# Swaps in a nanobody against a pyrophosphokinase

The target is 2-amino-4-hydroxy-6-hydroxymethyldihydropteridine pyrophosphokinase from Nevskiales.

Target sequence: MPLAYIGLGANLGQPAEQVLQAIAGLAACGQVLAQSPLYRTAPLGEPGQPDYCNAACLIDTALSPQQLMQGLLDLERAAGRVRDGRRWAARRLDLDLLHYQGISLDTPELQLPHPQIGRRNFVLVPLADVAPDLEIPGVGRVGDAARAIGRDGLRTW

Starting nanobody, numbered sequentially along the chain: QVQLVESGGGLVQPGGSLRLSCAASGSILKLREMGWYRQAPGEQRESVASMNDIGDTNYADSVKGRFTISRDNAKNTVALQMNSLKPEDTAVYYCHAVSSELGEATHYWGQGTQVTVSS

Folding the sequences together gives this model.
Amino acid sequence: MPLAYIGLGANLGQPAEQVLQAIAGLAACGQVLAQSPLYRTAPLGEPGQPDYCNAACLIDTALSPQQLMQGLLDLERAAGRVRDGRRWAARRLDLDLLHYQGISLDTPELQLPHPQIGRRNFVLVPLADVAPDLEIPGVGRVGDAARAIGRDGLRTW
Amino acid sequence: QVQLVESGGGLVQPGGSLRLSCAASGSILKLREMGWYRQAPGEQRESVASMNDIGDTNYADSVKGRFTISRDNAKNTVALQMNSLKPEDTAVYYCHAVSSELGEATHYWGQGTQVTVSS
């Protein structure tokens, strides 16, 4: 069955718990073969937001890239709301399909490999933990790219 | 590459109702927030209503109880039901969306639709 590479991020509520719950939820999409450590990073583009918890997973899946993407969206929605009495509690969970074995797509609905993989250490470093030998066009070998981009602003959770 | 297309604006009498609709196309599976802003002549653009992808809503104080935002995630549409309209609601209404992937936010805007409340 094809390998797929998932980026995870959360920054509201209990981010580490949300990421761990999301990893467990990936069982609906395939078998989790590896997961990275949890990392703490500052959010991009939104000053004053809480730090993110970031991780990556390698899964073995029978779903097509499109079906897998829909499964990730469903997991995001399921994780997104916790009622606290009469109030909505916001939970922000990002599940991003980074790459899918043997597939390149550039459609409005889905771009694979994800075009932003090489730009952020909080994507590359966890990805290298689960797939150091993965070769991604435009990025190169993930292990090498993770070393080159460095770990500034990135800490273990 | 999200494109936003508004519809539903027009002329209505005070106390009347209008329903605005906005459809998103393109890379639309990752829209974290959709909503509406408005701008009256000579004023700054202001947020009217928003809804994130998990159903949390936010409304400007001036429209609470009169306007209702709804969102269809399957069709990537957002709508604004505007009841009990007042002359001060007269403005160009803009659809707004935010994508957020890998910790990066991108903002998208529609071209706007005119709402006029006049007797």
């Amino acid at each position: 069955m094809p390998l797929a590479y998932i980026g995870l991020g959360a920054n509201l509520g209990q981010p580490a718990e949300q990421v761990l719950q999301a990893i467990a939820g990936l069982a609906a999409c395939g078998q989790v073969l590896a997961q990275s450590p949890l990392y703490r990073t500052a959010p991009l583009g939104e000053p004053g937001q809480p730090d993110y918890c970031n991780a990556a997973c390698l899964i073995d899946t029978a779903l097509s890239p499109q079906q897998l993407m829909q499964g990730l969206l469903d997991l995001e929605r399921a994780a997104g709301r916790v009622r606290d009495g009469r109030r909505w509690a916001a939970r922000r969970l990002d599940l991003d399909l980074l790459h899918y074995q043997g597939i390149s797509l550039d459609t409005p609905e889905l771009q694979l490999p994800h075009p932003q993989i090489g730009r952020r250490n909080f994507v590359l470093v966890p990805l290298a933990d689960v797939a150091p030998d993965l070769e991604i066009p435009g990025v190169g070998r993930v292990g090498d790219a993770a070393r080159a981009i460095g770990r500034d602003g990135l800490r273990t959770w | 590459q999200v494109q936003l297309v508004e519809s539903g604006g027009g002329l209505v009498q005070p106390g009347g109702s209008l329903r605005l609709s906005c459809a998103a196309s393109g890379s639309i599976l990752k829209l974290r927030e959709m909503g509406w802003y408005r701008q009256a002549p000579g004023e700054q653009r202001e947020s009217v209503a928003s809804m994130n992808d998990i159903g949390d809503t936010n409304y400007a104080d001036s429209v609470k109880g009169r306007f209702t935002i709804s969102r269809d995630n399957a069709k990537n549409t957002v709508a604004l039901q505007m009841n009990s309209l007042k002359p001060e609601d007269t403005a160009v209404y803009y659809c707004h969306a935010v994508s957020s992937e890998l910790g990066e936010a991108t903002h998208y805007w529609g071209q706007g639709t005119q709402v006029t409340v006049s007797s």

All structures and binding effects described here are computed predictions, not measurements.

## The middle of CDR3

Q: What does N58Y/G103N do to the starting binder?

A: The modelled interface improves greatly, and this mutant becomes the incumbent, the design that takes further swaps. The start has no reliable placement on the target. Now binder N103 in CDR3 rests against target Y52 and F122, hydrogen-bonds to target N54 and makes a backbone hydrogen bond with Y52. Its amide plausibly supplies an anchor that glycine cannot. Binder Y58 in CDR2 makes no lasting contact, but the two swaps are not tested separately.

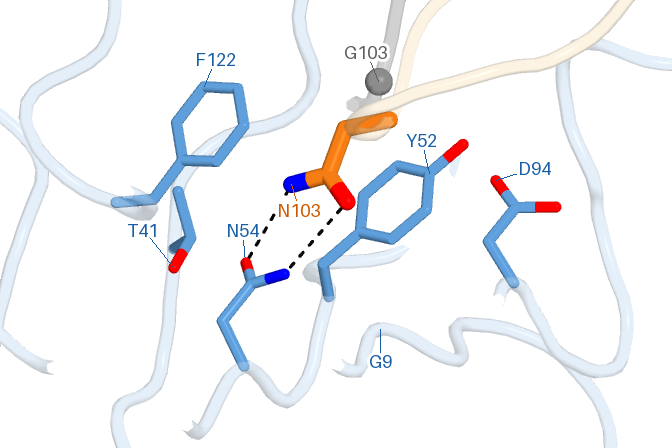
G103N near target Y52, N54 and F122, with the old side chain in gray, the new one in orange and target residues in blue. In every panel, a dashed line is a polar contact in that particular model; a bond that most other predictions lack is treated as absent in the text.

Q: How does the neighbouring swap L102Y fare?

A: It ranks far lower. Binder L102 nestles against target D96, H114, Q116 and V123, with a backbone hydrogen bond to D96. With tyrosine, no dependable binding mode is predicted, perhaps because the longer, rigid side chain does not fit.

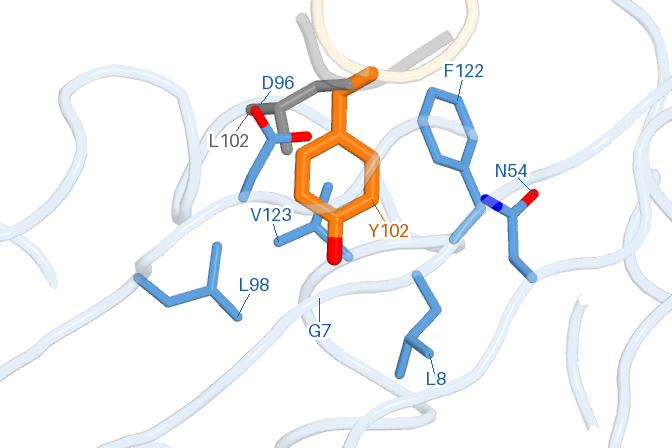
L102Y among target D96, L98, F122 and V123.

Q: What about L102V/A105S, both in CDR3?

A: The pair is predicted to be strongly deleterious, and the binder again lacks a settled position. Binder A105 has no stable contact to lose, so suspicion falls on valine, which may be too short to reach target H114 and Q116 as leucine does.

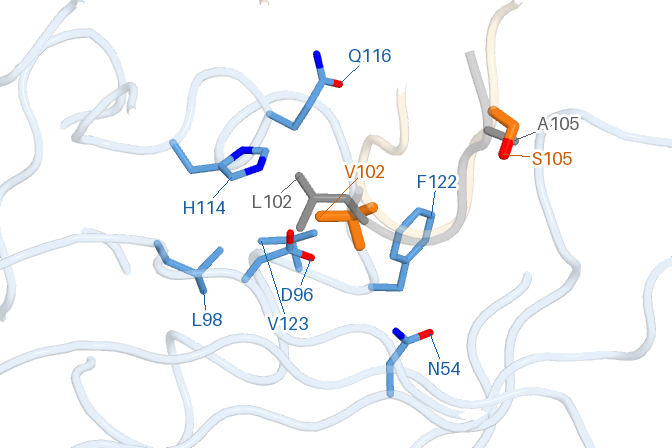
L102V/A105S with target D96, H114, Q116 and V123.

Q: What follows from S100H in the same loop?

A: This mutant ranks higher and becomes the incumbent. Binder S100 touches target R91 and hydrogen-bonds to target D94. Histidine gives up R91 but lies against and hydrogen-bonds to both target Y52 and D94, suggesting that its ring spans a gap serine cannot. Elsewhere, binder D53 gains a salt bridge to target R77, while binder D56 loses one to target R83 and binder E101 stops packing against target H114.

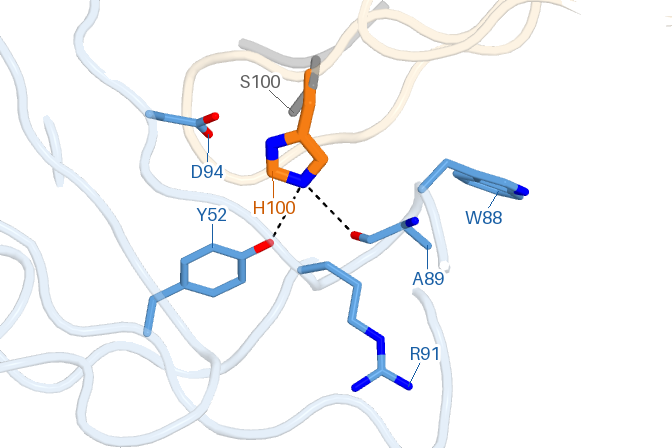
S100H beside target Y52, R91 and D94.

## CDR2 and the base of CDR3

Q: What is the effect of T57A in CDR2?

A: It is predicted to be neutral and is not kept. Neither side chain holds a contact with the target. Binder L29 meets target L110 and binder D56 regains its salt bridge to target R83, while binder K30 leaves target M69.

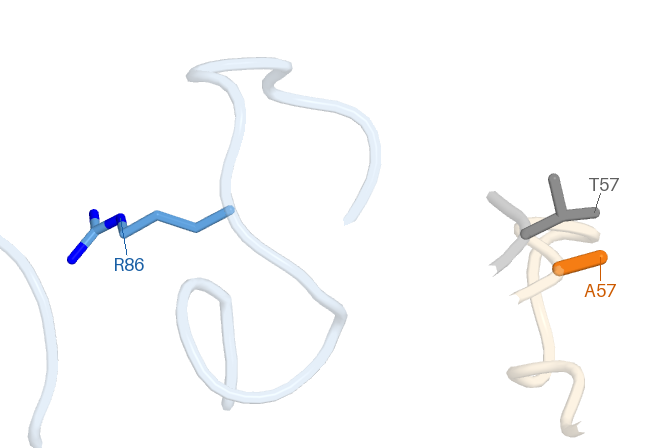
T57A with target R86.

Q: And V98I, at the base of CDR3?

A: The ranking is essentially unchanged, so valine stays. Binder V98 leans on target W88, whereas isoleucine finds no steady partner, and binder K30 again leaves target M69. These contacts appear dispensable here.

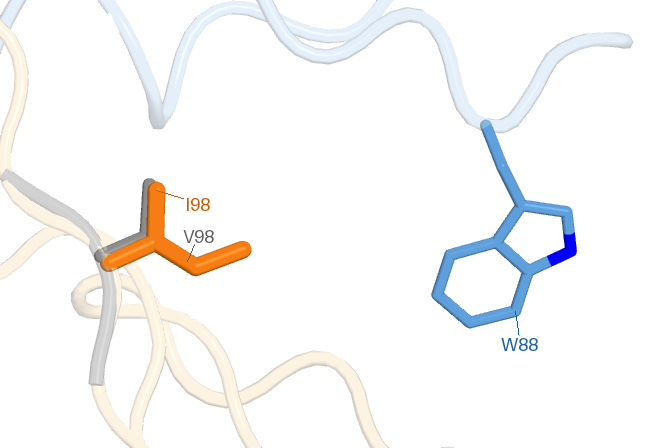
V98I with target W88.

## CDR3 and its neighbouring loops

Q: How does S50G/L102T, spanning CDR2 and CDR3, compare?

A: The modelled interface deteriorates sharply. Binder T102 keeps the backbone hydrogen bond to target D96 and adds another bond to it, but loses all of leucine's packing. Binder position 50 goes from no stable contact to grazing target R87. The nanobody shifts, gaining hydrogen bonds to target L44, E46 and R87, while binder R32 loses its links to target L93 and D94, and binder H100 its bond to target Y52. The new polar contacts apparently cannot repay these losses.

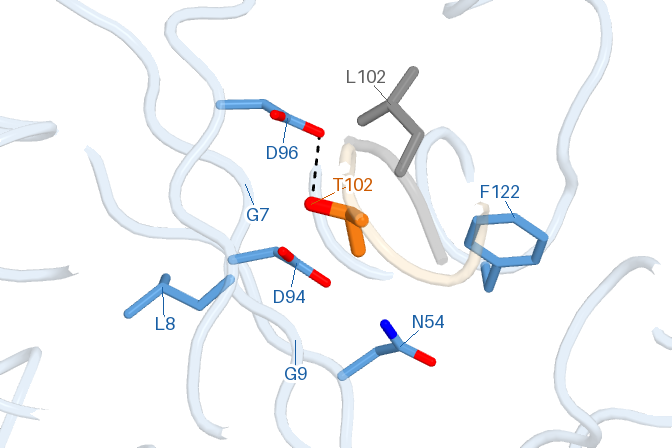
L102T near target N54, D94, D96 and F122.

Q: What happens with L102S/E104L in CDR3?

A: It ranks far below the incumbent, with no trustworthy placement. Serine offers little of leucine's nonpolar surface at binder position 102. Binder E104 touches target L44 and forms a salt bridge with target R120, which leucine cannot reproduce. Either swap could be responsible.

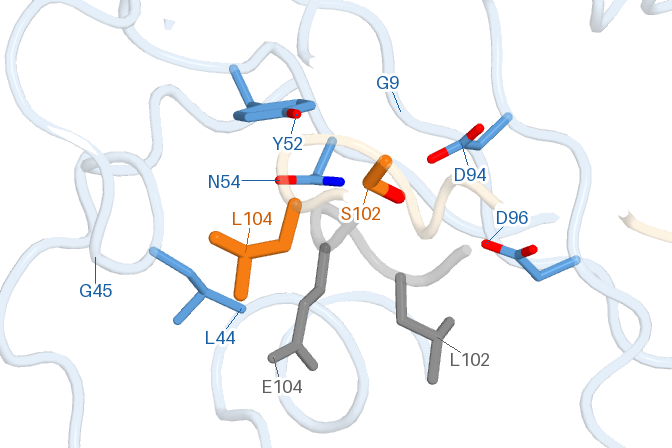
L102S/E104L laid onto the earlier design's pose, with target L44, Y52 and D96.

Q: Where does D56L/L102G land?

A: It is predicted to be highly deleterious, and no convincing complex emerges. Binder D56 in CDR2 has no persistent contact in the incumbent. Glycine at 102 is the likelier cause, since it removes the side chain lying against target D96, H114, Q116 and V123 and may loosen the loop.

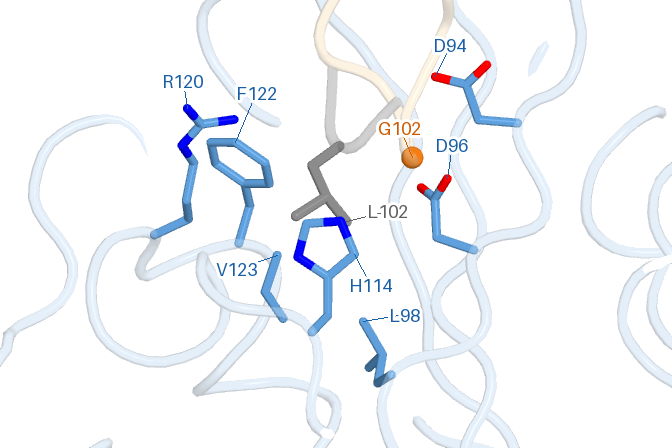
L102G laid onto the earlier design's pose, with target D96, H114 and V123.

Q: What does G26L/N103Q, in CDR1 and CDR3, bring?

A: The mutant ranks much lower. Binder L26 packs against target P108, which glycine only brushes, and binder Q103 keeps asparagine's partners, target Y52, N54 and F122. However, binder H100 loses its hydrogen bond to target Y52 and its packing against Y52 and D94. Glutamine's extra methylene may disturb the loop, though a contribution from G26L cannot be excluded.

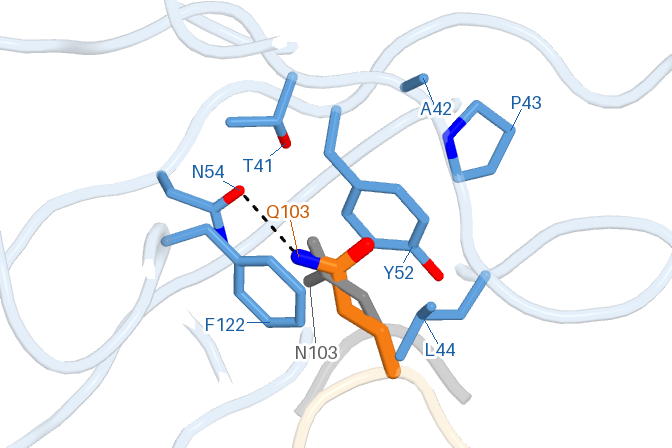
N103Q with target L44, Y52, N54 and F122.

Q: How does the binder respond to N52V/N103T?

A: Its modelled interface deteriorates greatly. Binder position 52 in CDR2 makes no steady contact either way. Binder T103 still bonds to target N54 and touches Y52, but trades target F122 for G9 and D94. Farther off, binder D53 and I54 lose contacts with target R77, and binder E33 with target W88. Keeping the N54 bond alone seems insufficient.

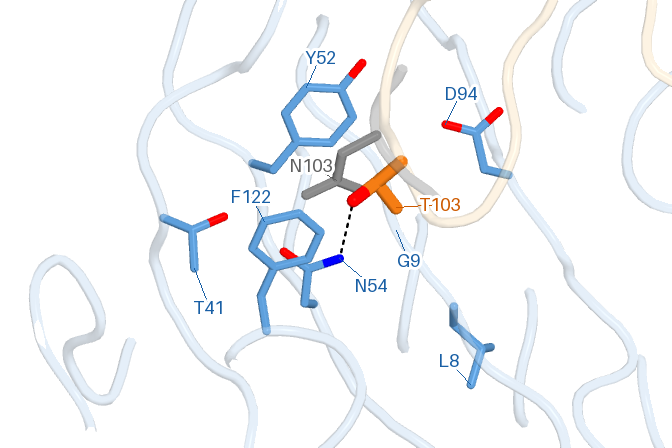
N103T among target G9, Y52, N54, D94 and F122.

## CDR1 and positions in the other loops

Q: What comes of G26R/S50G?

A: The pair is predicted to be neutral and is not carried forward. Binder R26 reaches beyond glycine's faint contacts, packing against target P108 and Q111 and hydrogen-bonding to Q111, while binder G50 skims target W88. The nanobody shifts and gains some packing, but binder K30 loses salt bridges to target E76 and D96 and a bond to the target L95 backbone. Gains and losses plausibly cancel.

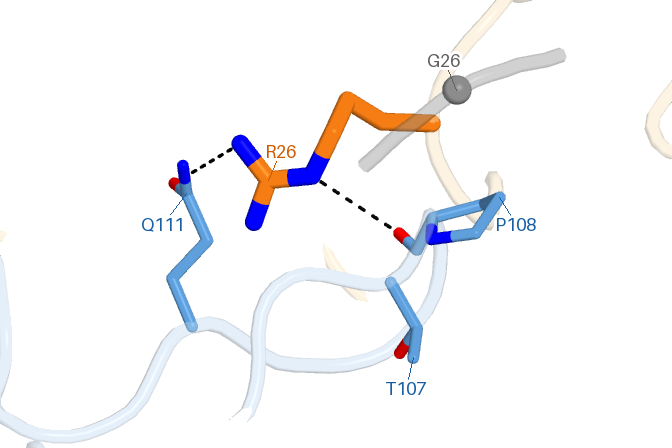
G26R beside target T107, P108 and Q111.

Q: What does I28V/S99F, in CDR1 and CDR3, do?

A: It ranks far higher and becomes the incumbent. Binder position 28 merely changes from brushing target P108 to brushing E109, and binder position 99 has no lasting contact before or after. Binder L29 and E101 gain packing against target M69 and H114, respectively, while binder H100 and L102 lose packing against target D94 and V123. These contacts do not explain so large a gain, and neither swap can be credited alone.

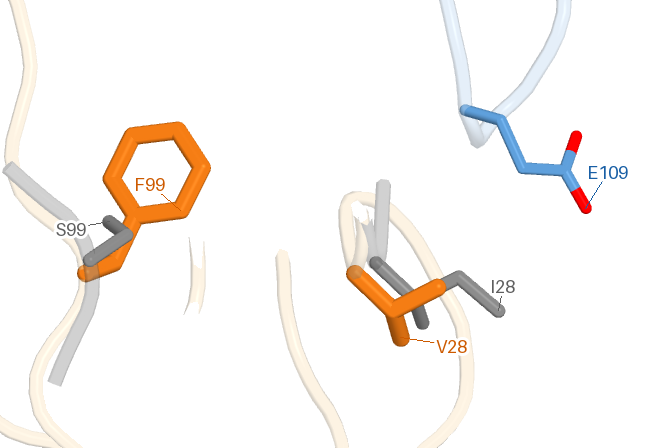
I28V/S99F with target E109.

## Polar positions in CDR2 and CDR3

Q: How does N52K/E101Q fare?

A: It is predicted to be strongly deleterious. Binder E101 sits near the like-charged target D96, yet packs against and hydrogen-bonds to target H114. Glutamine removes the repulsion and keeps the bond but loses the packing, and binder E104 leaves target L44. Binder K52, like the asparagine it replaces, has no stable partner. The pair also makes the binder more positive, and the contacts leave the cause uncertain.

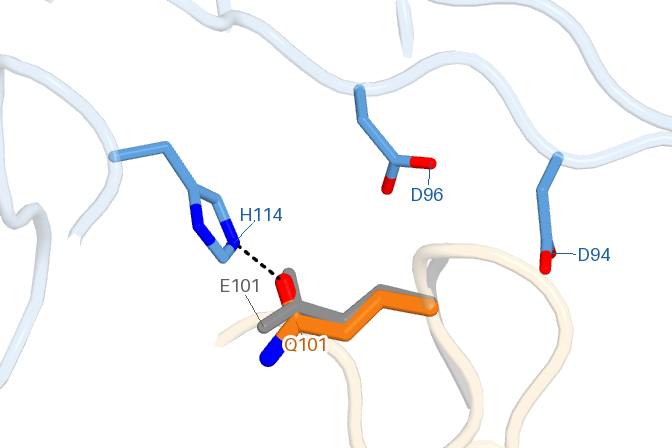
E101Q near target D94, D96 and H114.

Q: What about Y58L/N103Q?

A: This mutant ranks lower. Binder L58 gains a contact with target W88 that tyrosine lacks. Binder Q103 retains target Y52, N54 and F122 as partners but loses the backbone hydrogen bond with Y52. Binder H100 parts from target Y52, and binder E104 from target L44. Both glutamine mutants disturb H100, which supports the inference that this amide is too long.

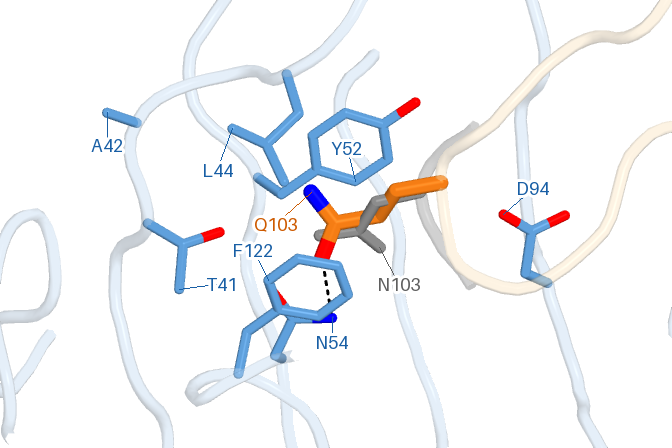
N103Q beside target Y52, N54, D94 and F122.

Q: What is the effect of T57A/H107D?

A: The modelled interface holds about level, and the incumbent stays. Neither binder position, in CDR2 and CDR3 respectively, engages the target steadily before or after, which probably explains the tolerance.

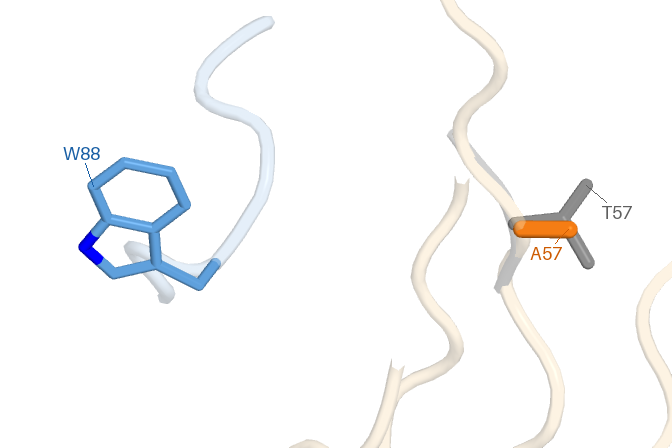
T57A with target W88.

## The whole interface

The best design carries I28V/N58Y/S99F/S100H/G103N. It ranks far higher than the start, and its interface is predicted with confidence.

Final sequence: QVQLVESGGGLVQPGGSLRLSCAASGSVLKLREMGWYRQAPGEQRESVASMNDIGDTYYADSVKGRFTISRDNAKNTVALQMNSLKPEDTAVYYCHAVFHELNEATHYWGQGTQVTVSS

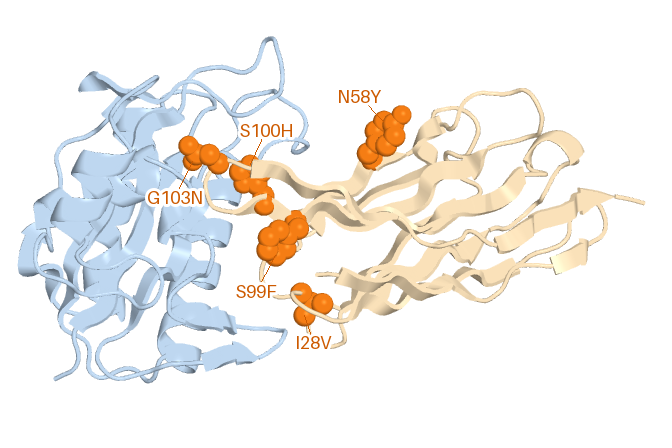
The whole final complex, with the target pale blue, the binder pale orange and side chains that differ from the start as orange spheres.

The predictions favor an interface built on binder positions 100 to 104. They prefer histidine at 100 to bridge target Y52 and D94, leucine at 102 against target D96, H114 and Q116, and asparagine's short amide at 103 beside target Y52, N54 and F122. Glutamates at 101 and 104 meet target H114 and R120, although each is replaced only within a pair.

In and around CDR1, the favored model sets nonpolar binder L29 against target M69 and L73, and positive binder K30 and R32 against the acidic patch of target E76, D94 and D96. In CDR2, acidic D53 and nonpolar I54 of the binder hold target R77. Binder V28 and F99 are favored together despite little direct contact.

The predictions disfavor mutants with an aromatic, smaller or polar residue at binder position 102, or with glutamine or threonine at 103, and they show no reward for new peripheral contacts that cost the central ones.